Interviewer: The target is UPF0235 protein Tcur_2915: MMAVRVAIRVGPGASRTKVGGAHGEALVVKVAARAVEGKATEAALRAVADALGVRRRDVRLISGATSREKLIEVDGDERALTEKINALRGS

The starting design is an 88-residue minibinder: SLEAEFQEKMEMFASADPAATIEAGKRFFSPEEHRRALDLIYRYFAGERLSREEKRFLVRSLSEIDRRVKAEERRRYEERSGGRRRRQ

Co-folded model of the target and the binder:
């Protein structure tokens, strides 16, 4: 099984969740305020799954459970996922 | 200042993952310390102004949780030698 590790930085969102941009090497994930009452990690992982076109179960938290800076792992084709992640960081 | 640090910690708590932070507190603190921290958090979000001592207690508690969670995660990473678990 192939997988890619991604550093993400979770931040407060505006009116809607958005995945894109970079903070240092981390992919920026903004979660909508109303969607994250008490469950910001789950909202962030779901947003990443949607942005990469993978299932939620293909995305796992490695570290950063109580932090805005998180390391996650995404199952799938390494080259394809890396290309998508790089494109999202650049957006 | 205490007020700036307190506001930063409450924003981090609310935006990062309150449920995960509360669960971590259960692991690291005595039941009494955990209940006090939870009580103060609930009172703050209910609109109550907390005293300086109460704010200092929360800043210390939230900072300690962050420090300990990061230490746990770091130890797991070192023990597992660079994420090998998914490569077999």
């Amino acid at each position: 099984m192939m997988a890619v590790r991604v550093a993400i930085r979770v931040g407060p969102g505006a009116s809607r969740t958005k995945v894109g941009g970079a903070h240092g090497e981390a992919l920026v994930v903004k979660v909508a305020a109303r969607a994250v009452e008490g469950k910001a990690t789950e909202a962030a992982l779901r947003a990443v799954a949607d942005a990469l076109g993978v299932r939620r179960r293909d995305v796992r938290l490695i570290s950063g459970a109580t932090s805005r800076e998180k390391l996650i792992e995404v199952d799938g084709d390494e080259r394809a996922l890396t290309e998508k992640i790089n494109a999202l960081r650049g957006s | 200042s205490l007020e700036a640090e307190f506001q930063e910690k409450m924003e981090m708590f609310a935006s990062a993952d309150p449920a995960a932070t509360i669960e971590a507190g259960k692991r690291f603190f005595s039941p009494e310390e955990h209940r006090r921290a939870l009580d103060l958090i609930y009172r703050y979000f209910a609109g109550e102004r907390l005293s300086r001592e109460e704010k200092r207690f929360l800043v210390r508690s939230l900072s300690e949780i962050d420090r300990r969670v990061k230490a746990e995660e770091r130890r797991r990473y070192e023990e597992r030698s660079g994420g090998r678990r998914r490569r077999q």

Where do they meet?

Designer: Mainly along the target's Leu61 to Lys70, where a loop joins two strands, and its Glu37 to Thr41, where a loop enters a helix. Every structure and outcome here comes from computation, with nothing measured in an assay.

Interviewer: The binder's Ala16 rests against target Ser67. What does A16W do?

Designer: It is predicted to be damaging, and the binder has no reliable placement. The end of helix 1 probably lacks room for tryptophan.

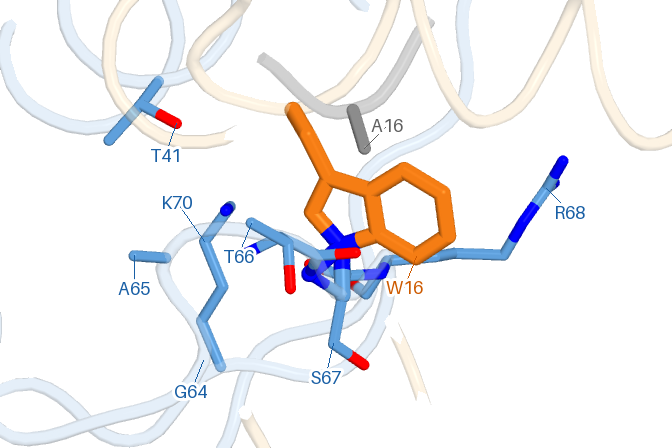
A16W near target Thr66, Ser67 and Lys70, with the old side chain gray, the new one orange and target residues blue. These views use one predicted model apiece and draw its polar contacts as dashes; the text goes by what most predictions agree on, which may be fewer bonds.

Interviewer: And D17T/R86Q? In the binder's loops, Asp17 hydrogen-bonds to target Thr41, backbone included, while Arg86 has no lasting contact.

Designer: Predicted affinity falls, and the docking becomes uncertain. Losing aspartate's hydrogen bonds is the likelier cause, though this variant cannot separate the changes.

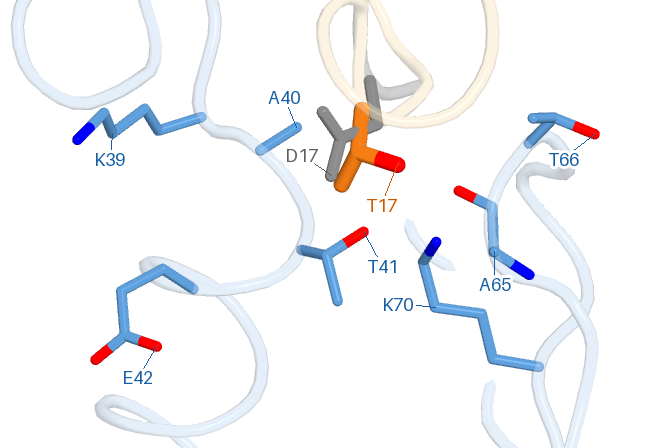
D17T laid onto the earlier design's pose, near target Lys39, Ala40 and Thr41.

Interviewer: Glu73, in binder helix 4, lies against target Ser63 and hydrogen-bonds to the backbone of Gly64 and Ala65. What about E73H?

Designer: That is predicted to diminish binding, with no dependable pose. Histidine probably cannot match a carboxylate at accepting bonds from backbone amides.

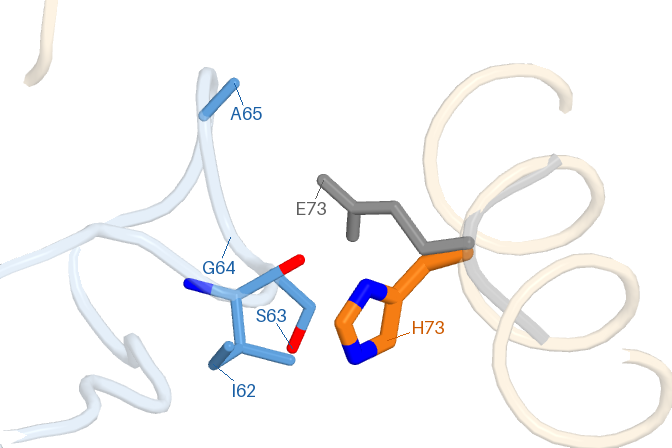
E73H laid onto the earlier design's pose, beside target Ser63, Gly64 and Ala65.

Interviewer: M12D/S15N alters binder helix 1, where Met12 leans on target Arg68 and Ser15 grazes Ala40 and Arg68. How does it fare?

Designer: It is predicted to be advantageous and becomes the working design. Both new residues contact Arg68, with Asp12 forming a salt bridge. Binder Asp17 gains a hydrogen bond to target Ala40's backbone, and binder Asp66 to target Thr66. Charge pairing plausibly helps, but neither change can take sole credit.

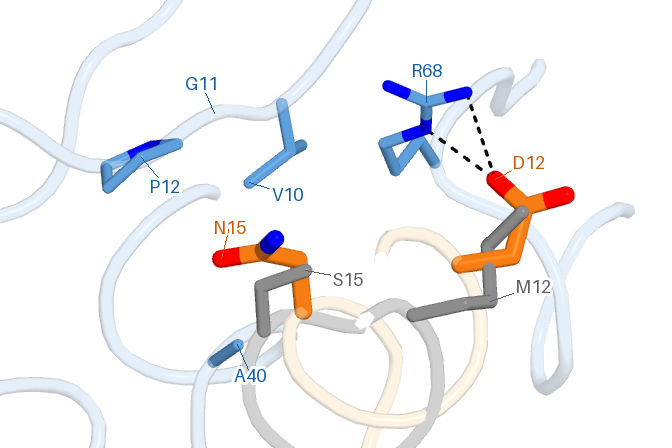
M12D/S15N with target Gly11, Pro12, Ala40 and Arg68.

Interviewer: Binder Glu73 keeps its contacts and now also hydrogen-bonds to target Ser63. What happens with E73L?

Designer: Predicted affinity falls sharply, and no convincing complex emerges. Leucine's side chain cannot hydrogen-bond, so it would likely leave the target's polar groups unsatisfied.

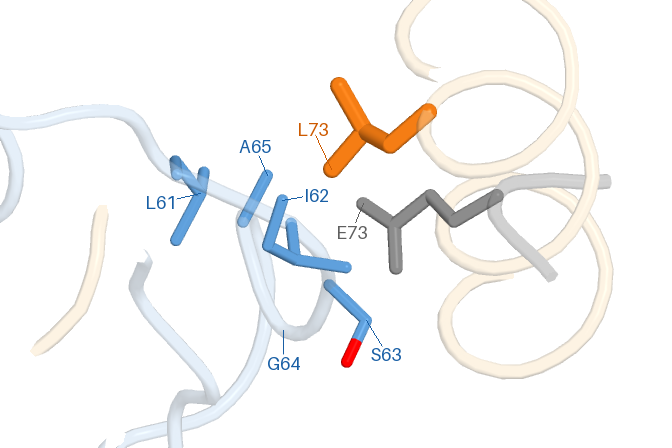
E73L beside target Ser63, Gly64 and Ala65.

Interviewer: E11W/E73Q replaces that same glutamate along with Glu11, which forms a salt bridge from binder helix 1 to target Arg68. The result?

Designer: It is predicted to be very damaging, leaving the binder's position unresolved. Each change removes a negative charge from a polar contact, so either or both could be responsible.

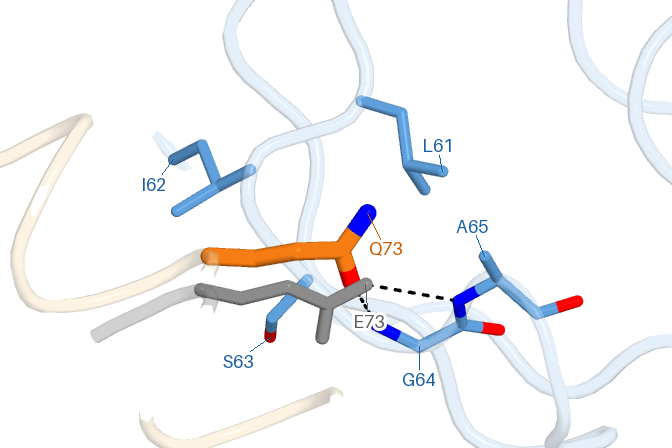
E73Q near target Ser63, Gly64 and Ala65.

Interviewer: In the working design, Ala16 touches target Thr66 and Ser67. What does A16G do?

Designer: It is predicted to boost binding greatly and is carried forward. The Gly16 backbone hydrogen-bonds to target Lys70. Binder Asp12 now nestles against target Ser67, hydrogen-bonding to it and to Arg68's backbone, while the recently gained bonds to target Ala40 and Thr66 disappear. Given the tryptophan result, I infer a tight spot where glycine's small size and flexibility let the backbone fit.

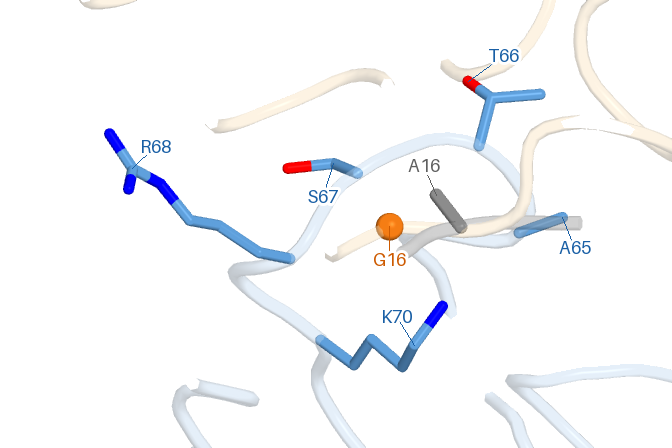
A16G among target Thr66, Ser67 and Lys70.

Interviewer: Glu8, in binder helix 1, makes a salt bridge with target Arg68. How about E8I?

Designer: Predicted affinity falls. Isoleucine only brushes Arg68, suggesting that the charge pairing matters here.

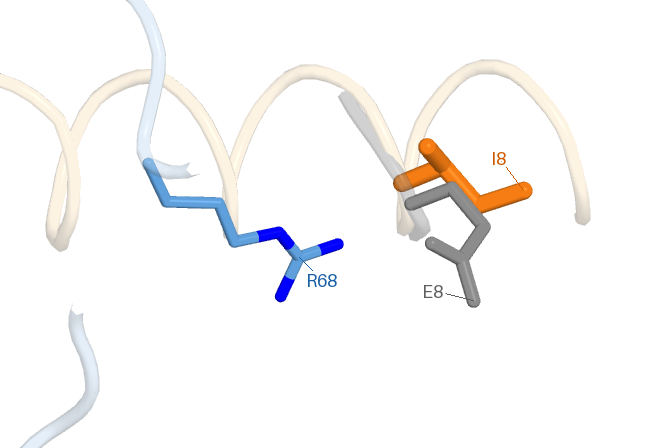
E8I beside target Arg68.

Interviewer: Binder Glu73 still meets target Ser63 and the Gly64 and Ala65 backbone. What of E73V?

Designer: The change is predicted to diminish binding severely, and the pose is unreliable. Valine is short and nonpolar, so presumably it can neither reach nor bond to that backbone.

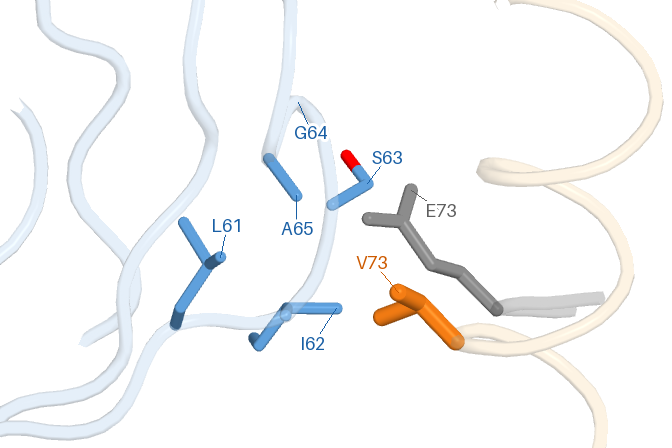
E73V near target Ile62, Ser63 and Gly64.

Interviewer: And E73N, facing those same target residues?

Designer: Predicted affinity falls steeply, again without a trustworthy placement. Polarity alone seems insufficient, since asparagine can hydrogen-bond but lacks glutamate's length and charge.

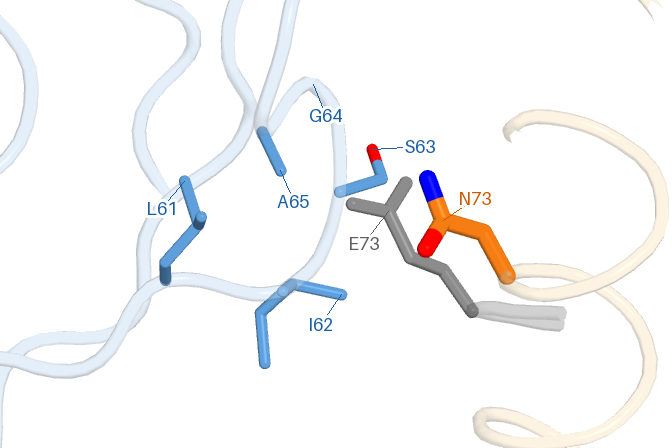
E73N beside target Ser63, Gly64 and Ala65.

Interviewer: Pro18 opens binder helix 2 and has no consistent target contact. What does P18S do?

Designer: Predicted affinity rises, and the change joins the working design. Binder Ser18 and Ala19 both make backbone-to-backbone hydrogen bonds with target Gly38. Binder Glu11 settles against target Arg68 and binder Asp17 against target Lys39, although Asp12 lets go of target Ser67. Proline has no backbone amide hydrogen, so restoring it may matter more than adding serine's hydroxyl.

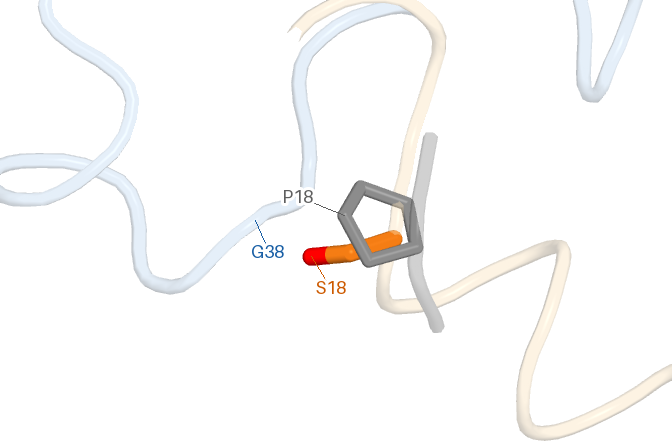
P18S beside target Gly38.

Interviewer: Tyr77, in binder helix 4, hydrogen-bonds to target Arg5. How does Y77T fare?

Designer: It is predicted to be highly damaging. Threonine scarcely reaches target Arg5 and Ile62, and binder Asp17 loses its packing against target Ala40. Both side chains carry a hydroxyl, but tyrosine's ring probably supplies the necessary reach.

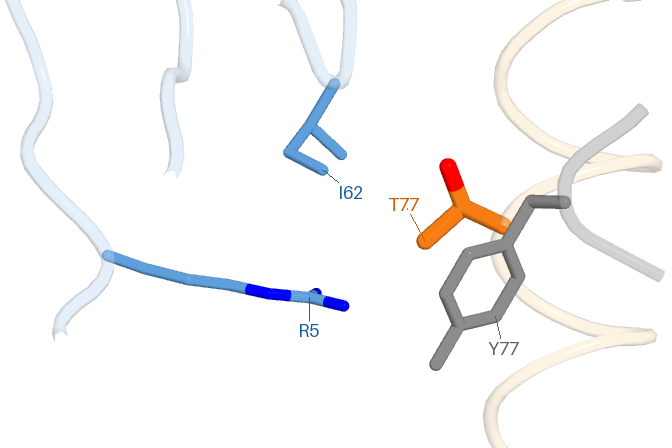
Y77T with target Arg5 and Ile62.

Interviewer: Binder Asp17 sits against target Lys39 and Ala40, hydrogen-bonding to Thr41 and to the backbone of Ala40 and Thr41. What about D17E?

Designer: Predicted affinity falls a long way. The binder shifts, with Glu17 merely skimming target Gly38, Ala65 and Thr66. Binder Glu8 moves its salt bridge from target Arg68 to Arg9, and binder Glu11 and Asp12 each lose some contact with Arg68. Aspartate appears to cap the start of the target helix, a geometry that an extra methylene could spoil.

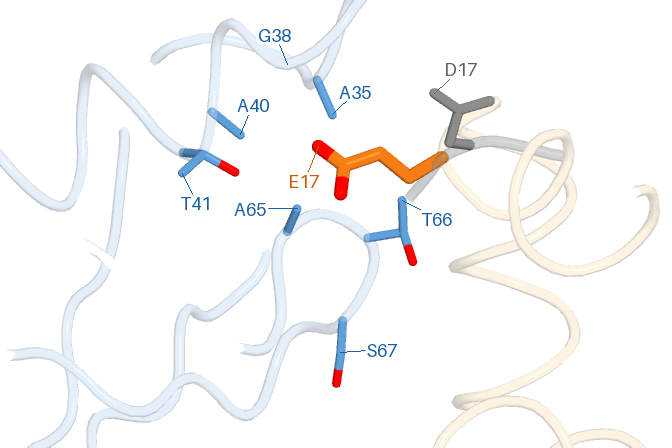
D17E with the old binder laid onto the new pose, near target Gly38, Ala40, Thr41 and Thr66.

Interviewer: Binder Asp12 pairs with target Arg68's charge and hydrogen-bonds to its backbone. What happens with D12Y?

Designer: It is predicted to diminish binding greatly. Tyrosine contacts target Val10, Pro12, Thr66, Ser67 and Arg68 and hydrogen-bonds to Lys70, but the binder moves. Its Gly16 now bonds to the backbone of target Lys39 and Ala40, its Glu8 trades target Arg68 for Arg9, and its Asn15 leaves target Gly11. The added contacts apparently cannot repay the disrupted charge pairing around Arg68.

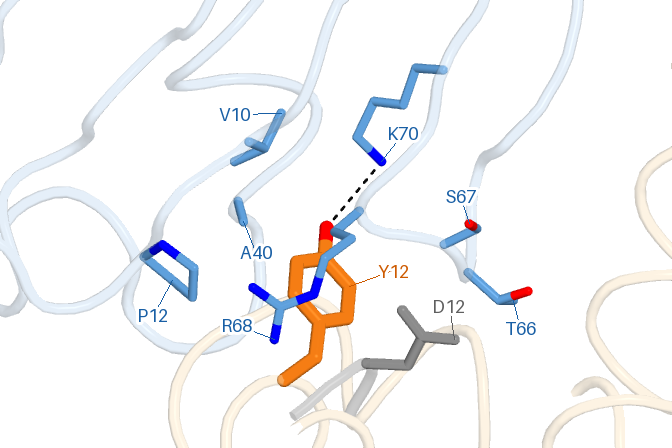
D12Y among target Val10, Pro12, Arg68 and Lys70.

Interviewer: And A19Q/E73S? Ala19, in binder helix 2, bonds to target Gly38 and touches Lys39, while binder Glu73 holds target Ser63 to Ala65.

Designer: Together they are predicted to be severely damaging, with no clear binding arrangement. Losing Glu73 could explain that alone, so the effect of Gln19 stays unknown.

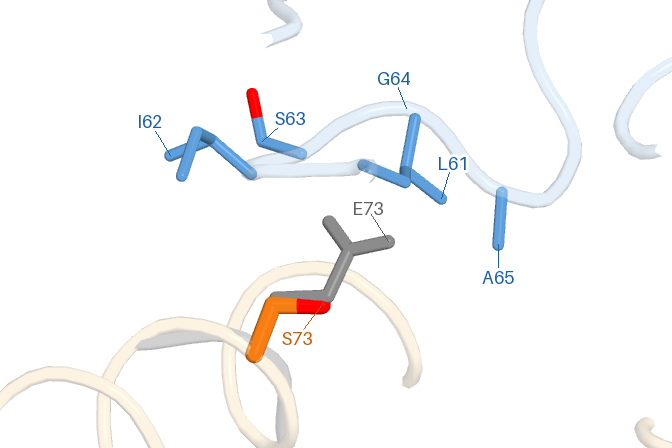
E73S laid onto the earlier design's pose, near target Ser63, Gly64 and Ala65.

Interviewer: N15E/E73K replaces that glutamate plus binder Asn15, which lies against target Gly11, Pro12 and Arg68. What follows?

Designer: Predicted affinity falls heavily, and the binder cannot be placed with confidence. Lysine's positive charge should suit backbone amide hydrogens poorly, though Glu15 may contribute too.

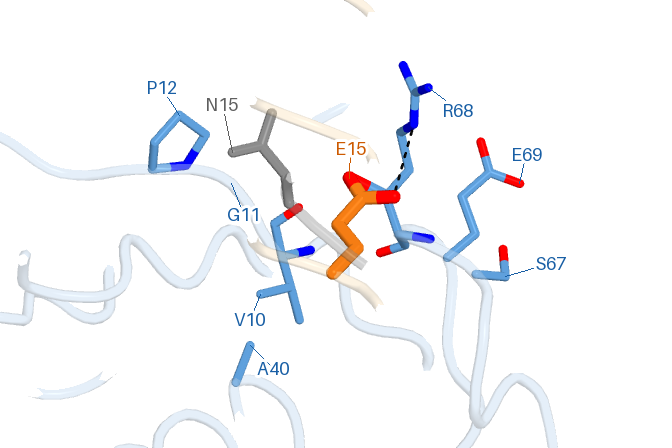
N15E near target Gly11, Pro12 and Arg68.

Interviewer: What about E8D, at binder Glu8's salt bridge to target Arg68?

Designer: It is predicted to be tolerated, with essentially no difference, so the working design keeps Glu8. Aspartate preserves the bridge, and binder Asp12 gains packing against Arg68. Taken with isoleucine, this suggests charge matters more than length here.

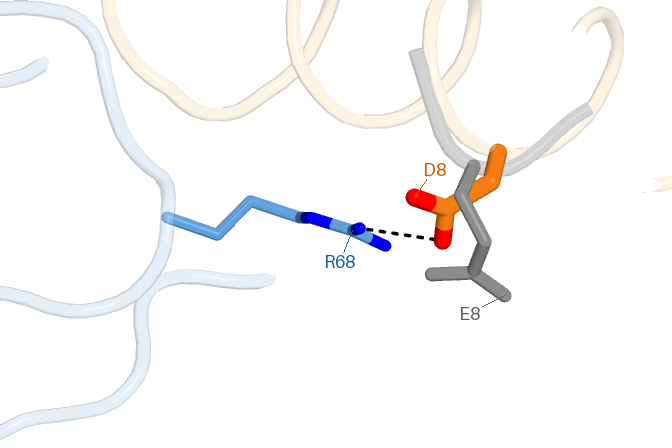
E8D beside target Arg68.

Interviewer: Which design comes out best overall?

Designer: The one carrying M12D/S15N/A16G/P18S, which has a confidently modelled interface and is predicted to bind far better than the start: SLEAEFQEKMEDFANGDSAATIEAGKRFFSPEEHRRALDLIYRYFAGERLSREEKRFLVRSLSEIDRRVKAEERRRYEERSGGRRRRQ

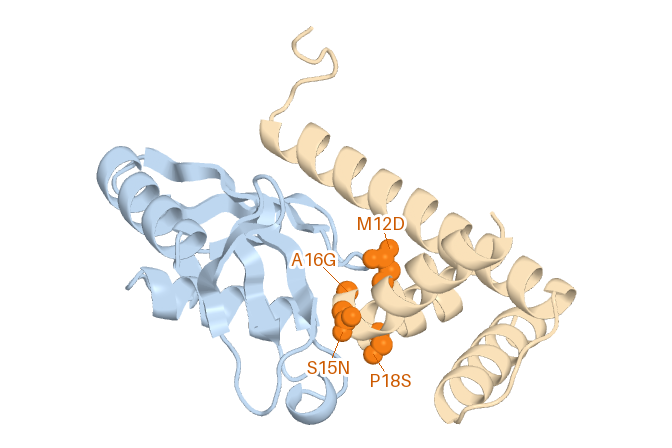
The whole final complex, with the target pale blue, the binder pale orange and side chains that differ from the start as orange spheres.

Interviewer: So what does this target want from a binder?

Designer: The predictions favor acidic side chains at binder positions 8, 11 and 12 around target Arg68, with either acid serving at 8 and Asn15 packed alongside. They also favor an accessible binder backbone: glycine at 16 for target Lys70, and serine rather than proline at 18, which joins Ala19 in bonding to target Gly38.

Reach and polar chemistry appear decisive for binder Asp17 at target Ala40 and Thr41, binder Glu73 at the backbone of target Gly64 and Ala65, and binder Tyr77 at target Arg5. In the binder, the predictions argue against bulky aromatics at 12 or 16, a nonpolar residue at 8, lengthening Asp17, shortening Tyr77, or replacing Glu73.